Mutations in a nanobody against a Tdi1 domain protein

The target was a T6SS immunity protein Tdi1 C-terminal domain-containing protein from the PVC group.

Target sequence: MKITWKELTLNPDDMDFDELLSDWRWLVPESMVPIVVTALGDLFLQDDDNRVHWLDTGAGTLEQVASSLPEFEQKIVQPENADRWFLPQLIGDLIDDEKRLGPGQCYSWDVPPGLSGEVCVDNVEPKDIRVHFSLFGQIFQQTKDLPEGTPITEIVIEDDEPSE

Starting nanobody, numbered sequentially along the chain: QVQLVESGGGLVQAGGSLRLSCAASGSYFIKGYSGWYRQAPGKQREVVATSKSSGTLKYADSVKGRFTISRDNDKNTVDLQMNNLKPEDTADYYCRALLKSEDRPGGLYWGQGTQVTVSS

Structure prediction before any mutation:
């Protein structure tokens, strides 16, 4: 099966990024505006100086990946960057395993790679994108400064109040 | 070539109104984020109004109740209705919008600007 930008990205038009990023503000400034949502629930964002940043929700990191939109567009078509940011082989394997996204879903890690989860089909399920962002935002906020190997028995996940 | 083009600026007396419009050209569409910014001479650029993909609108305190941002998907425009204008609203006004096409990721673009002068 050919994997195109349609399989690697989600349509951001109906997304409430203030809600999605509410548990990520310890890492992602409000001045950054999302421009791409990946099928894995990651973001590319632009700041006021048009630099492009990559929010890796599976690692809990924010990385500047380009200094301009033209530079980002050049990098995104390079195989090493496309493989790193979009994991097209994994997405293809998920589709071949009949794990397909419904409305409002992204592919989400059972154990995120930032906590040593494997990058494989068995560690990924379609999930509500709001749950995906909230869960990993809270997990990585609480674990970012912990020594490697620290038990994570004290992580507290809080549900947001129901929206109407 | 991708362009955002502002229109509707000009000279107006205090208390008057202007409507700014920002249109995307070519095969690109304004989707998701859009906003209006302004820059007065010798000052930093500031956000005036934003419209997010969720439909959330936000305004600078100095313009609340006087300015209204709106989007027209059929015309592929984002507009700023400015009422009860004051001399301190004098600035170059810039549109910023997320532009998308079928064959590549979206990106944020600035318009070229349109000048608004409010005389006392």
């Amino acid at each position: 099966m050919k994997i195109t930008w349609k399989e690697l990205t989600l349509n951001p038009d109906d997304m409430d990024f203030d809600e999605l990023l509410s548990d990520w503000r310890w890492l992602v400034p409000e001045s950054m505006v999302p421009i791409v949502v990946t099928a894995l629930g990651d973001l590319f964002l632009q700041d006021d100086d048009n630099r492009v940043h990559w929010l890796d929700t599976g690692a809990g990191t924010l990385e500047q990946v380009a200094s301009s939109l033209p530079e980002f567009e050049q990098k995104i078509v390079q195989p090493e960057n496309a493989d790193r940011w979009f994991l097209p082989q994994l997405i293809g394997d998920l589709i071949d395993d009949e794990k397909r996204l419904g409305p409002g879903q992204c592919y989400s890690w059972d154990v995120p790679p930032g906590l040593s989860g494997e990058v494989c089909v068995d560690n990924v399920e379609p999930k509500d994108i709001r749950v995906h962002f909230s869960l990993f935002g809270q997990i990585f906020q609480q674990t970012k400064d912990l020594p490697e190997g620290t038990p994570i028995t004290e992580i507290v996940i809080e549900d947001d109040e129901p929206s109407e | 070539q991708v362009q955002l083009v502002e229109s509707g600026g000009g000279l107006v007396q205090a208390g008057g109104s202007l409507r700014l419009s920002c249109a995307a050209s070519g095969s690109y569409f304004i989707k998701g984020y859009s906003g209006w910014y302004r820059q007065a001479p010798g000052k930093q650029r500031e956000v005036v109004a934003t419209s997010k993909s969720s439909g959330t609108l936000k305004y600078a305190d100095s313009v609340k109740g006087r300015f209204t941002i709106s989007r027209d998907n059929d015309k592929n425009t984002v507009d700023l209705q400015m009422n009860n204008l004051k001399p301190e609203d004098t600035a170059d006004y810039y549109c910023r919008a997320l532009l998308k096409s079928e064959d590549r990721p979206g990106g944020l673009y600035w318009g070229q600007g349109t000048q608004v002068t409010v005389s006392s």

All structures and binding effects described here came from computation, not from measurement.

The first candidate changed proline 105 to glutamine in the binder's CDR3 and scored above the starting design. Proline had grazed target Val36 and Ile76, whereas glutamine only brushed Trp5. Binder Lys100 gained a hydrogen bond to the backbone of target Ile35, and binder Arg104 to target Trp5 and Lys6, although binder Leu108 lost its packing against Ile35. Removing the rigid proline may have let the loop settle differently. Gln105 was kept.

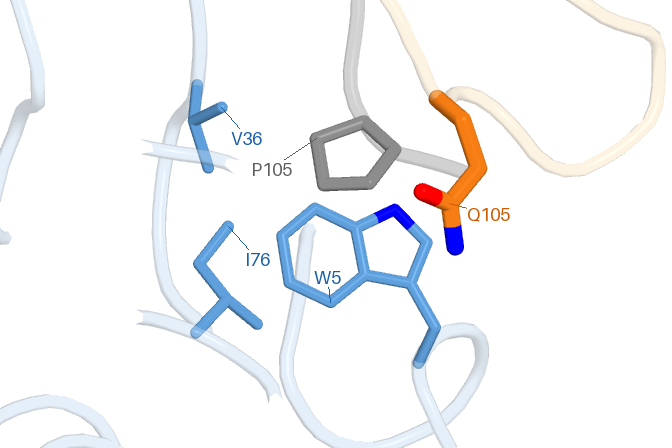
Proline 105 to glutamine near target Trp5, Val36 and Ile76, with the old side chain gray, the new one orange and target residues blue. Only one of the repeated predictions is pictured each time, with dashes for its possible hydrogen bonds; the text counts only contacts that most of the models share.

Lysine 31 to arginine in CDR1, with lysine 100 to valine in CDR3, scored far below the best design so far. Arg31 preserved the packing and salt bridge with target Asp13. Val100 lost the hydrogen bond to the Ile35 backbone and merely grazed target Pro12, while binder Arg96 lost its bonds to target Asp47 and Asp48. Lost polar contacts were a plausible cause, but neither mutation was tested alone.

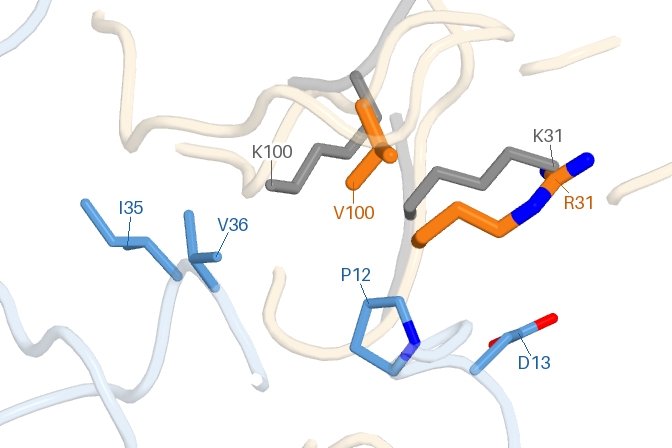
Lysine 31 to arginine and lysine 100 to valine, with target Pro12, Asp13 and Ile35.

Tyrosine 33 to isoleucine in CDR1 and lysine 52 to asparagine in CDR2 together scored far below the best design so far. No reliable complex was predicted. Tyr33 had rested against target Val33, and Lys52 had formed a salt bridge with target Asp18. Losing the broad ring, the positive charge or both could have been responsible.

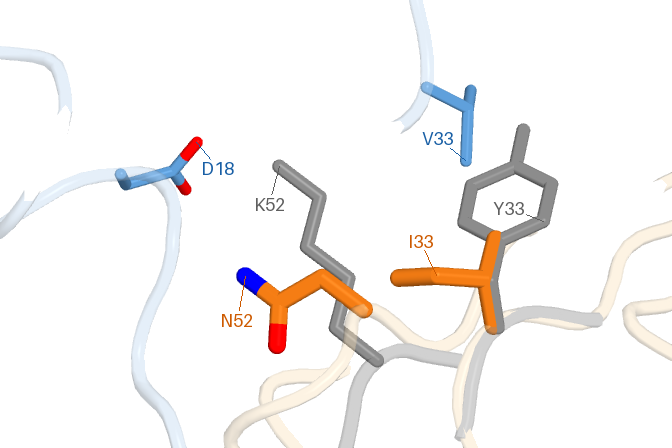
Tyrosine 33 to isoleucine and lysine 52 to asparagine, laid onto the earlier pose beside target Asp18 and Val33.

With lysine 100 to arginine and glycine 106 to aspartate, both in CDR3, the next candidate scored above the best design so far. Position 100 traded its hydrogen bond to the Ile35 backbone for a salt bridge with target Asp13, which binder Lys31 gave up. Asp106, like the glycine, only skimmed target Ile35 and Leu69. Binder Gln105 now nestled against target Trp5, Phe72 and Glu73, while Arg104 lost its bonds to Trp5 and Lys6. Either the new charge pairing or the closer fit could have helped, and both mutations were carried forward.

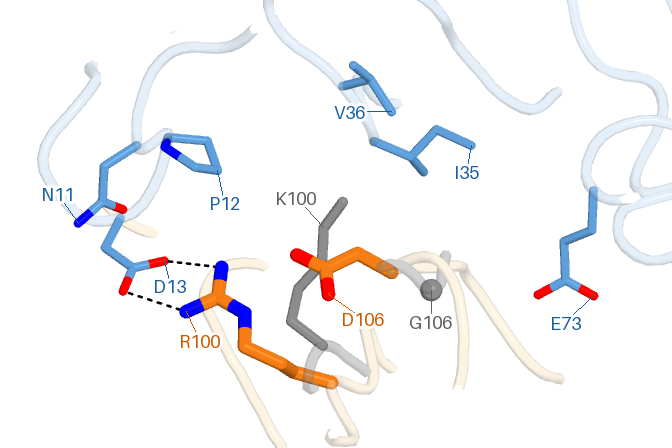
Lysine 100 to arginine and glycine 106 to aspartate, with target Asp13, Ile35 and Glu73.

Phenylalanine 29 to threonine, in CDR1, scored below the best design so far. Neither residue held a steady contact with the target, so the effect was probably indirect. Binder Lys31 regained its salt bridge and Asp106 settled against target Ile35, but binder Ser54, Arg96 and Gln105 lost contacts with target Asp16, Asp48 and Phe72, respectively.

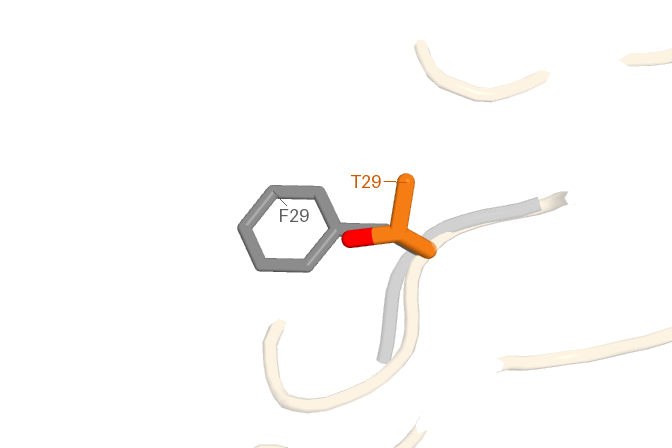
Phenylalanine 29 to threonine, with no target residue close enough to be drawn.

A candidate combining leucine 98 to valine and arginine 104 to tyrosine in CDR3 scored far below the best design so far. Its placement on the target was uncertain. Leu98 had made a hydrophobic contact with target Ile35, and Arg104 a salt bridge with target Glu73. Valine has less reach, and tyrosine lacks the positive charge.

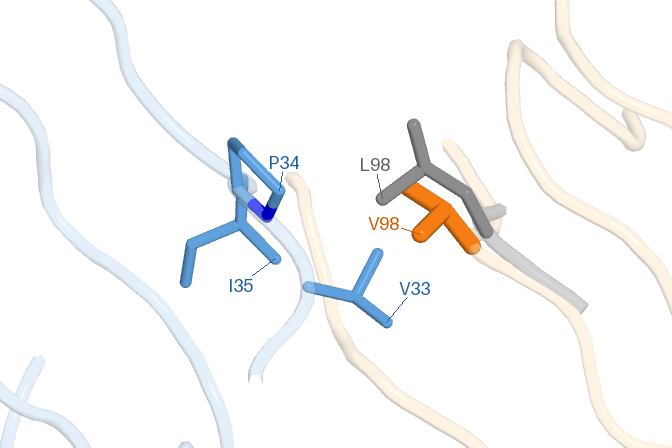
Leucine 98 to valine, laid onto the earlier pose beside target Val33, Pro34 and Ile35.

On its own, leucine 98 to valine also scored far below the best design so far. Again no dependable binding mode emerged, so this mutation was sufficient for a large drop. Valine is hydrophobic too, but it is shorter and branches next to the backbone, and probably could not fill the space against target Ile35.

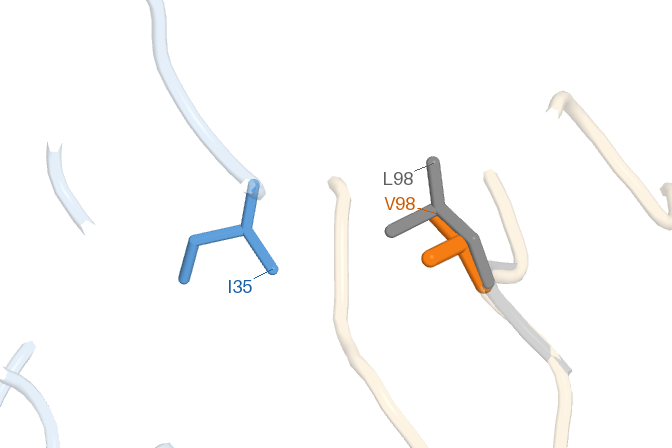
Leucine 98 to valine, laid onto the earlier pose next to target Ile35.

Arginine 96 to aspartate and leucine 108 to serine, both in CDR3, gave a candidate that scored far below the best design so far. It could not be placed with confidence. Arg96 had bonded to target Asp48, Asn50 and the Asp47 backbone, where an aspartate would likely be repelled. Leu108 had covered target Val33, Ile35 and Gln46, a strand surface probably too broad and hydrophobic for serine.

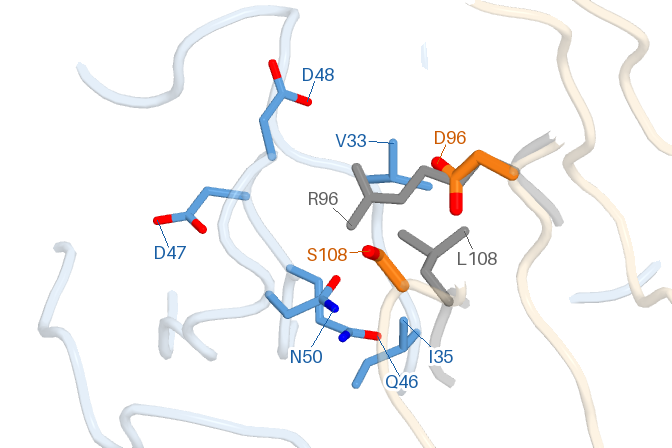
Arginine 96 to aspartate and leucine 108 to serine, laid onto the earlier pose with target Val33, Ile35, Gln46, Asp47, Asp48 and Asn50.

The single CDR3 mutation glycine 107 to isoleucine scored far below the best design so far. The predicted complex was unreliable. Glycine had lain in light contact with target Ile35, Gln46 and Leu69. A bulky side chain may not have fitted there, or the loop may have needed backbone angles that favor glycine.

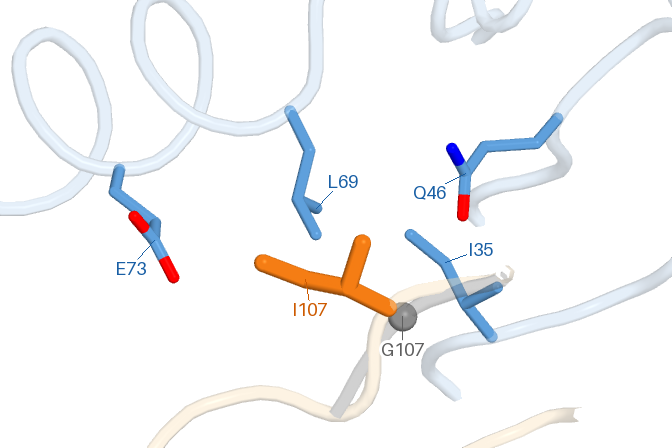
Glycine 107 to isoleucine, laid onto the earlier pose among target Ile35, Gln46 and Leu69.

Changing arginine 104 to proline and tyrosine 109 to phenylalanine in CDR3 produced a candidate scoring far below the best design so far. No convincing pose was found. Proline could not replace the salt bridge to target Glu73 and would constrain the loop. Phenylalanine retained the ring that had leaned on target Leu69, so proline seemed the likelier cause, though it was not isolated.

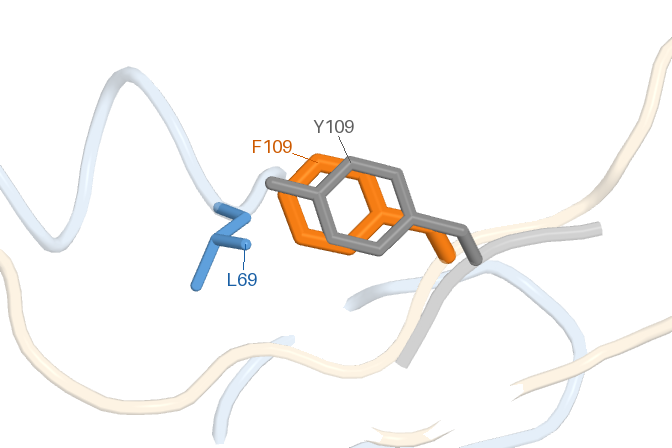
Tyrosine 109 to phenylalanine, beside target Leu69.

Lysine 52 to arginine in CDR2, paired with arginine 104 to lysine in CDR3, scored below the best design so far. Arg52 kept the salt bridge to target Asp18 but lost the accompanying packing. Lys104 only brushed target Glu73 instead of forming a salt bridge, and binder Gln105 came away from Trp5. Both charges were conserved, which suggested that side-chain length and shape also mattered.

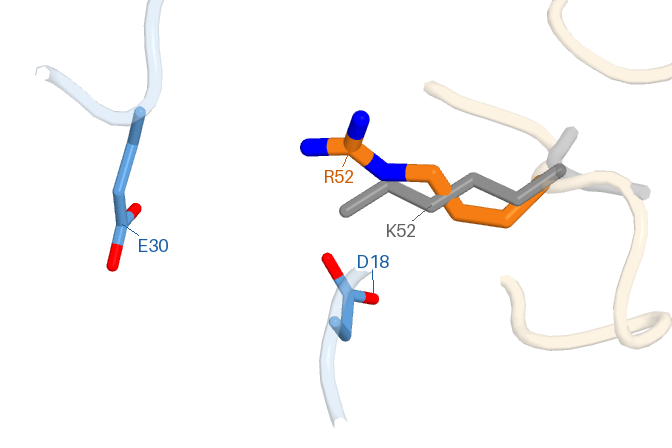
Lysine 52 to arginine, with target Asp18 and Glu30.

When arginine 104 to lysine was joined by aspartate 106 to phenylalanine, the candidate scored far below the best design so far. Phe106 lay against target Pro12 and Ile35, more closely than aspartate had. However, Lys104 held no steady contact, binder Gln105 left target Phe72 and Glu73, and Lys52 lost its packing against Asp18. The added hydrophobic contact apparently did not repay these losses.

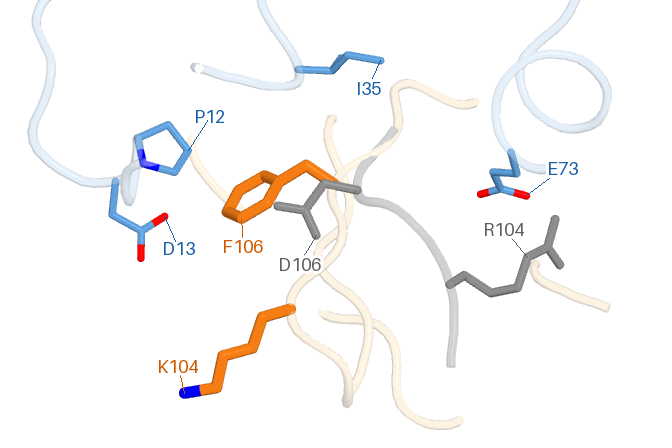
Arginine 104 to lysine and aspartate 106 to phenylalanine, with target Pro12, Ile35 and Glu73.

Serine 54 to lysine in CDR2, with arginine 96 to tyrosine in CDR3, scored far below the best design so far. The binding mode was left unresolved. Ser54 had sat against target Asp16, where lysine offered a complementary charge but more bulk. Tyrosine was unlikely to reproduce arginine's bonds to target Asp47, Asp48 and Asn50.

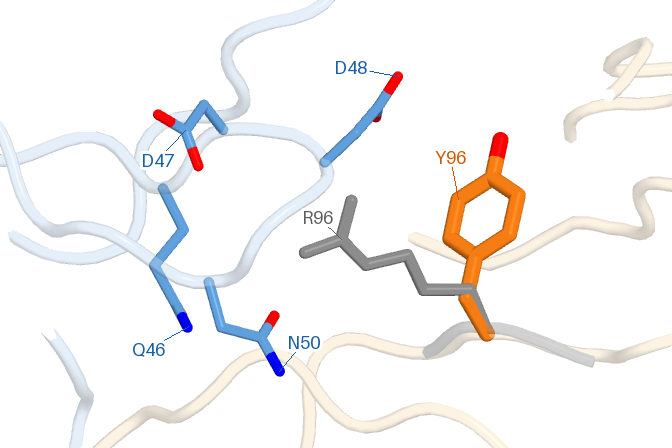
Arginine 96 to tyrosine, laid onto the earlier pose near target Asp47, Asp48 and Asn50.

The adjacent CDR3 mutations glycine 107 to asparagine and leucine 108 to threonine scored far below the best design so far. They yielded no trustworthy complex. Asparagine added bulk where glycine had skirted target Ile35, Gln46 and Leu69, while threonine offered less hydrophobic surface to Val33 and Ile35. Either could have spoiled the fit.

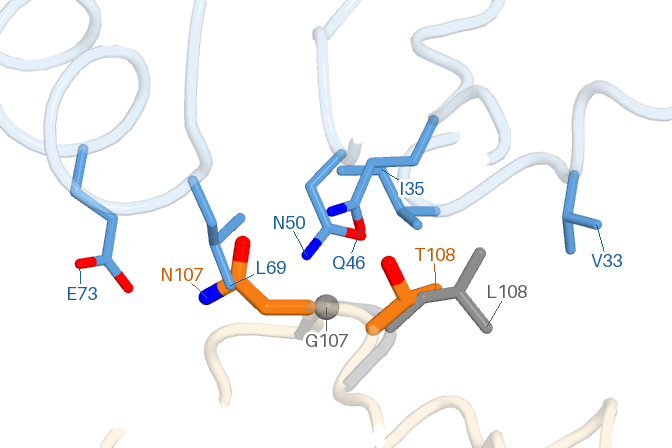
Glycine 107 to asparagine and leucine 108 to threonine, laid onto the earlier pose with target Val33, Ile35, Gln46 and Leu69.

A candidate carrying arginine 96 to threonine and glutamine 105 to alanine scored far below the best design so far. Its position on the target was again doubtful. Threonine was probably too short to replace arginine's polar bonds. Gln105 had filled a site formed by target Trp5, Val36, Phe72 and Glu73, which alanine would leave largely empty.

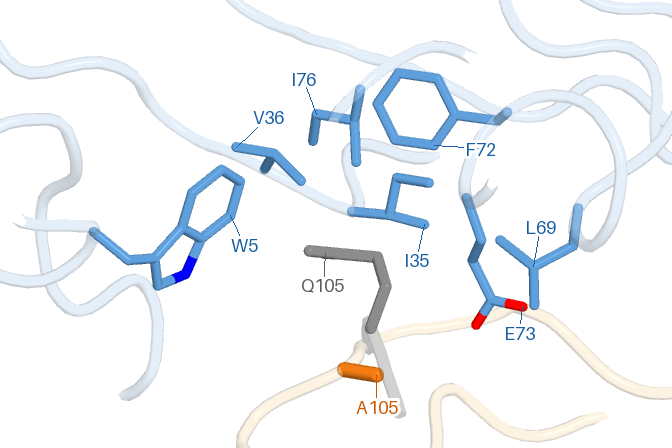
Glutamine 105 to alanine, laid onto the earlier pose among target Trp5, Val36, Phe72 and Glu73.

Phenylalanine 29 to threonine, now with glutamine 105 to leucine, scored above the best design so far. Thr29 still made no steady target contact. Leu105 lay against target Trp5, Phe72 and Glu73, without glutamine's Val36 contact or backbone hydrogen bond to Glu73. Binder framework residue Trp110 gained packing against target Asp48, while Arg96 lost its salt bridge there. Since Thr29 alone had been unfavorable, the gain probably came from leucine suiting the aromatic site. Both mutations were kept.

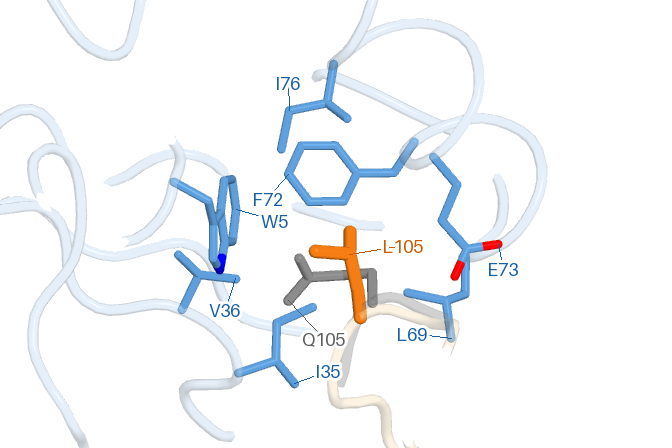
Glutamine 105 to leucine, among target Trp5, Phe72 and Glu73.

This candidate was the best overall, carrying Thr29, Arg100, Leu105 and Asp106. It scored far above the starting design, and its interface was predicted with confidence.

Final sequence: QVQLVESGGGLVQAGGSLRLSCAASGSYTIKGYSGWYRQAPGKQREVVATSKSSGTLKYADSVKGRFTISRDNDKNTVDLQMNNLKPEDTADYYCRALLRSEDRLDGLYWGQGTQVTVSS

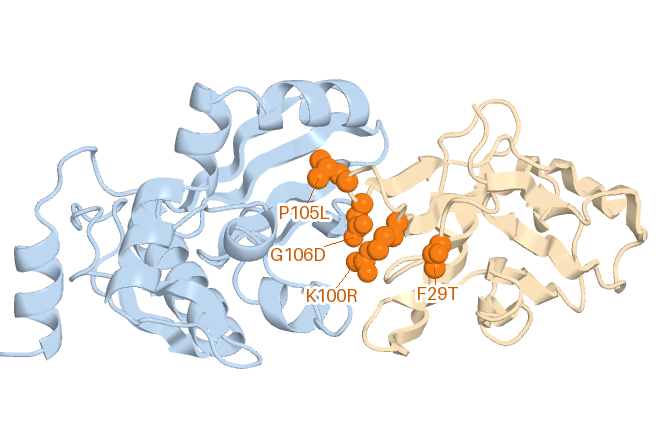
The final complex, with the target pale blue, the binder pale orange and side chains that differ from the start as orange spheres.

The predictions favored a CDR3 that covered the target's hydrophobic surface: binder Leu98 and Leu108 against the strand bearing Val33 and Ile35, Leu105 against the helical residues Trp5 and Phe72, and a compact Gly107 between them. Binder Tyr33 and Tyr109 added rings against target Val33 and Leu69. Around this core, the favored design met target acids with long, positive side chains: Lys31 and Arg100 at Asp13, Lys52 and Lys58 at Asp18, Arg104 at Glu73, and Arg96 by the Asp47 to Asn50 loop. The predictions argued most directly against shortening Leu98 or putting bulk at position 107. Replacing Arg96, Arg104 or Leu108 was also consistently unfavorable, although each was only changed alongside another mutation.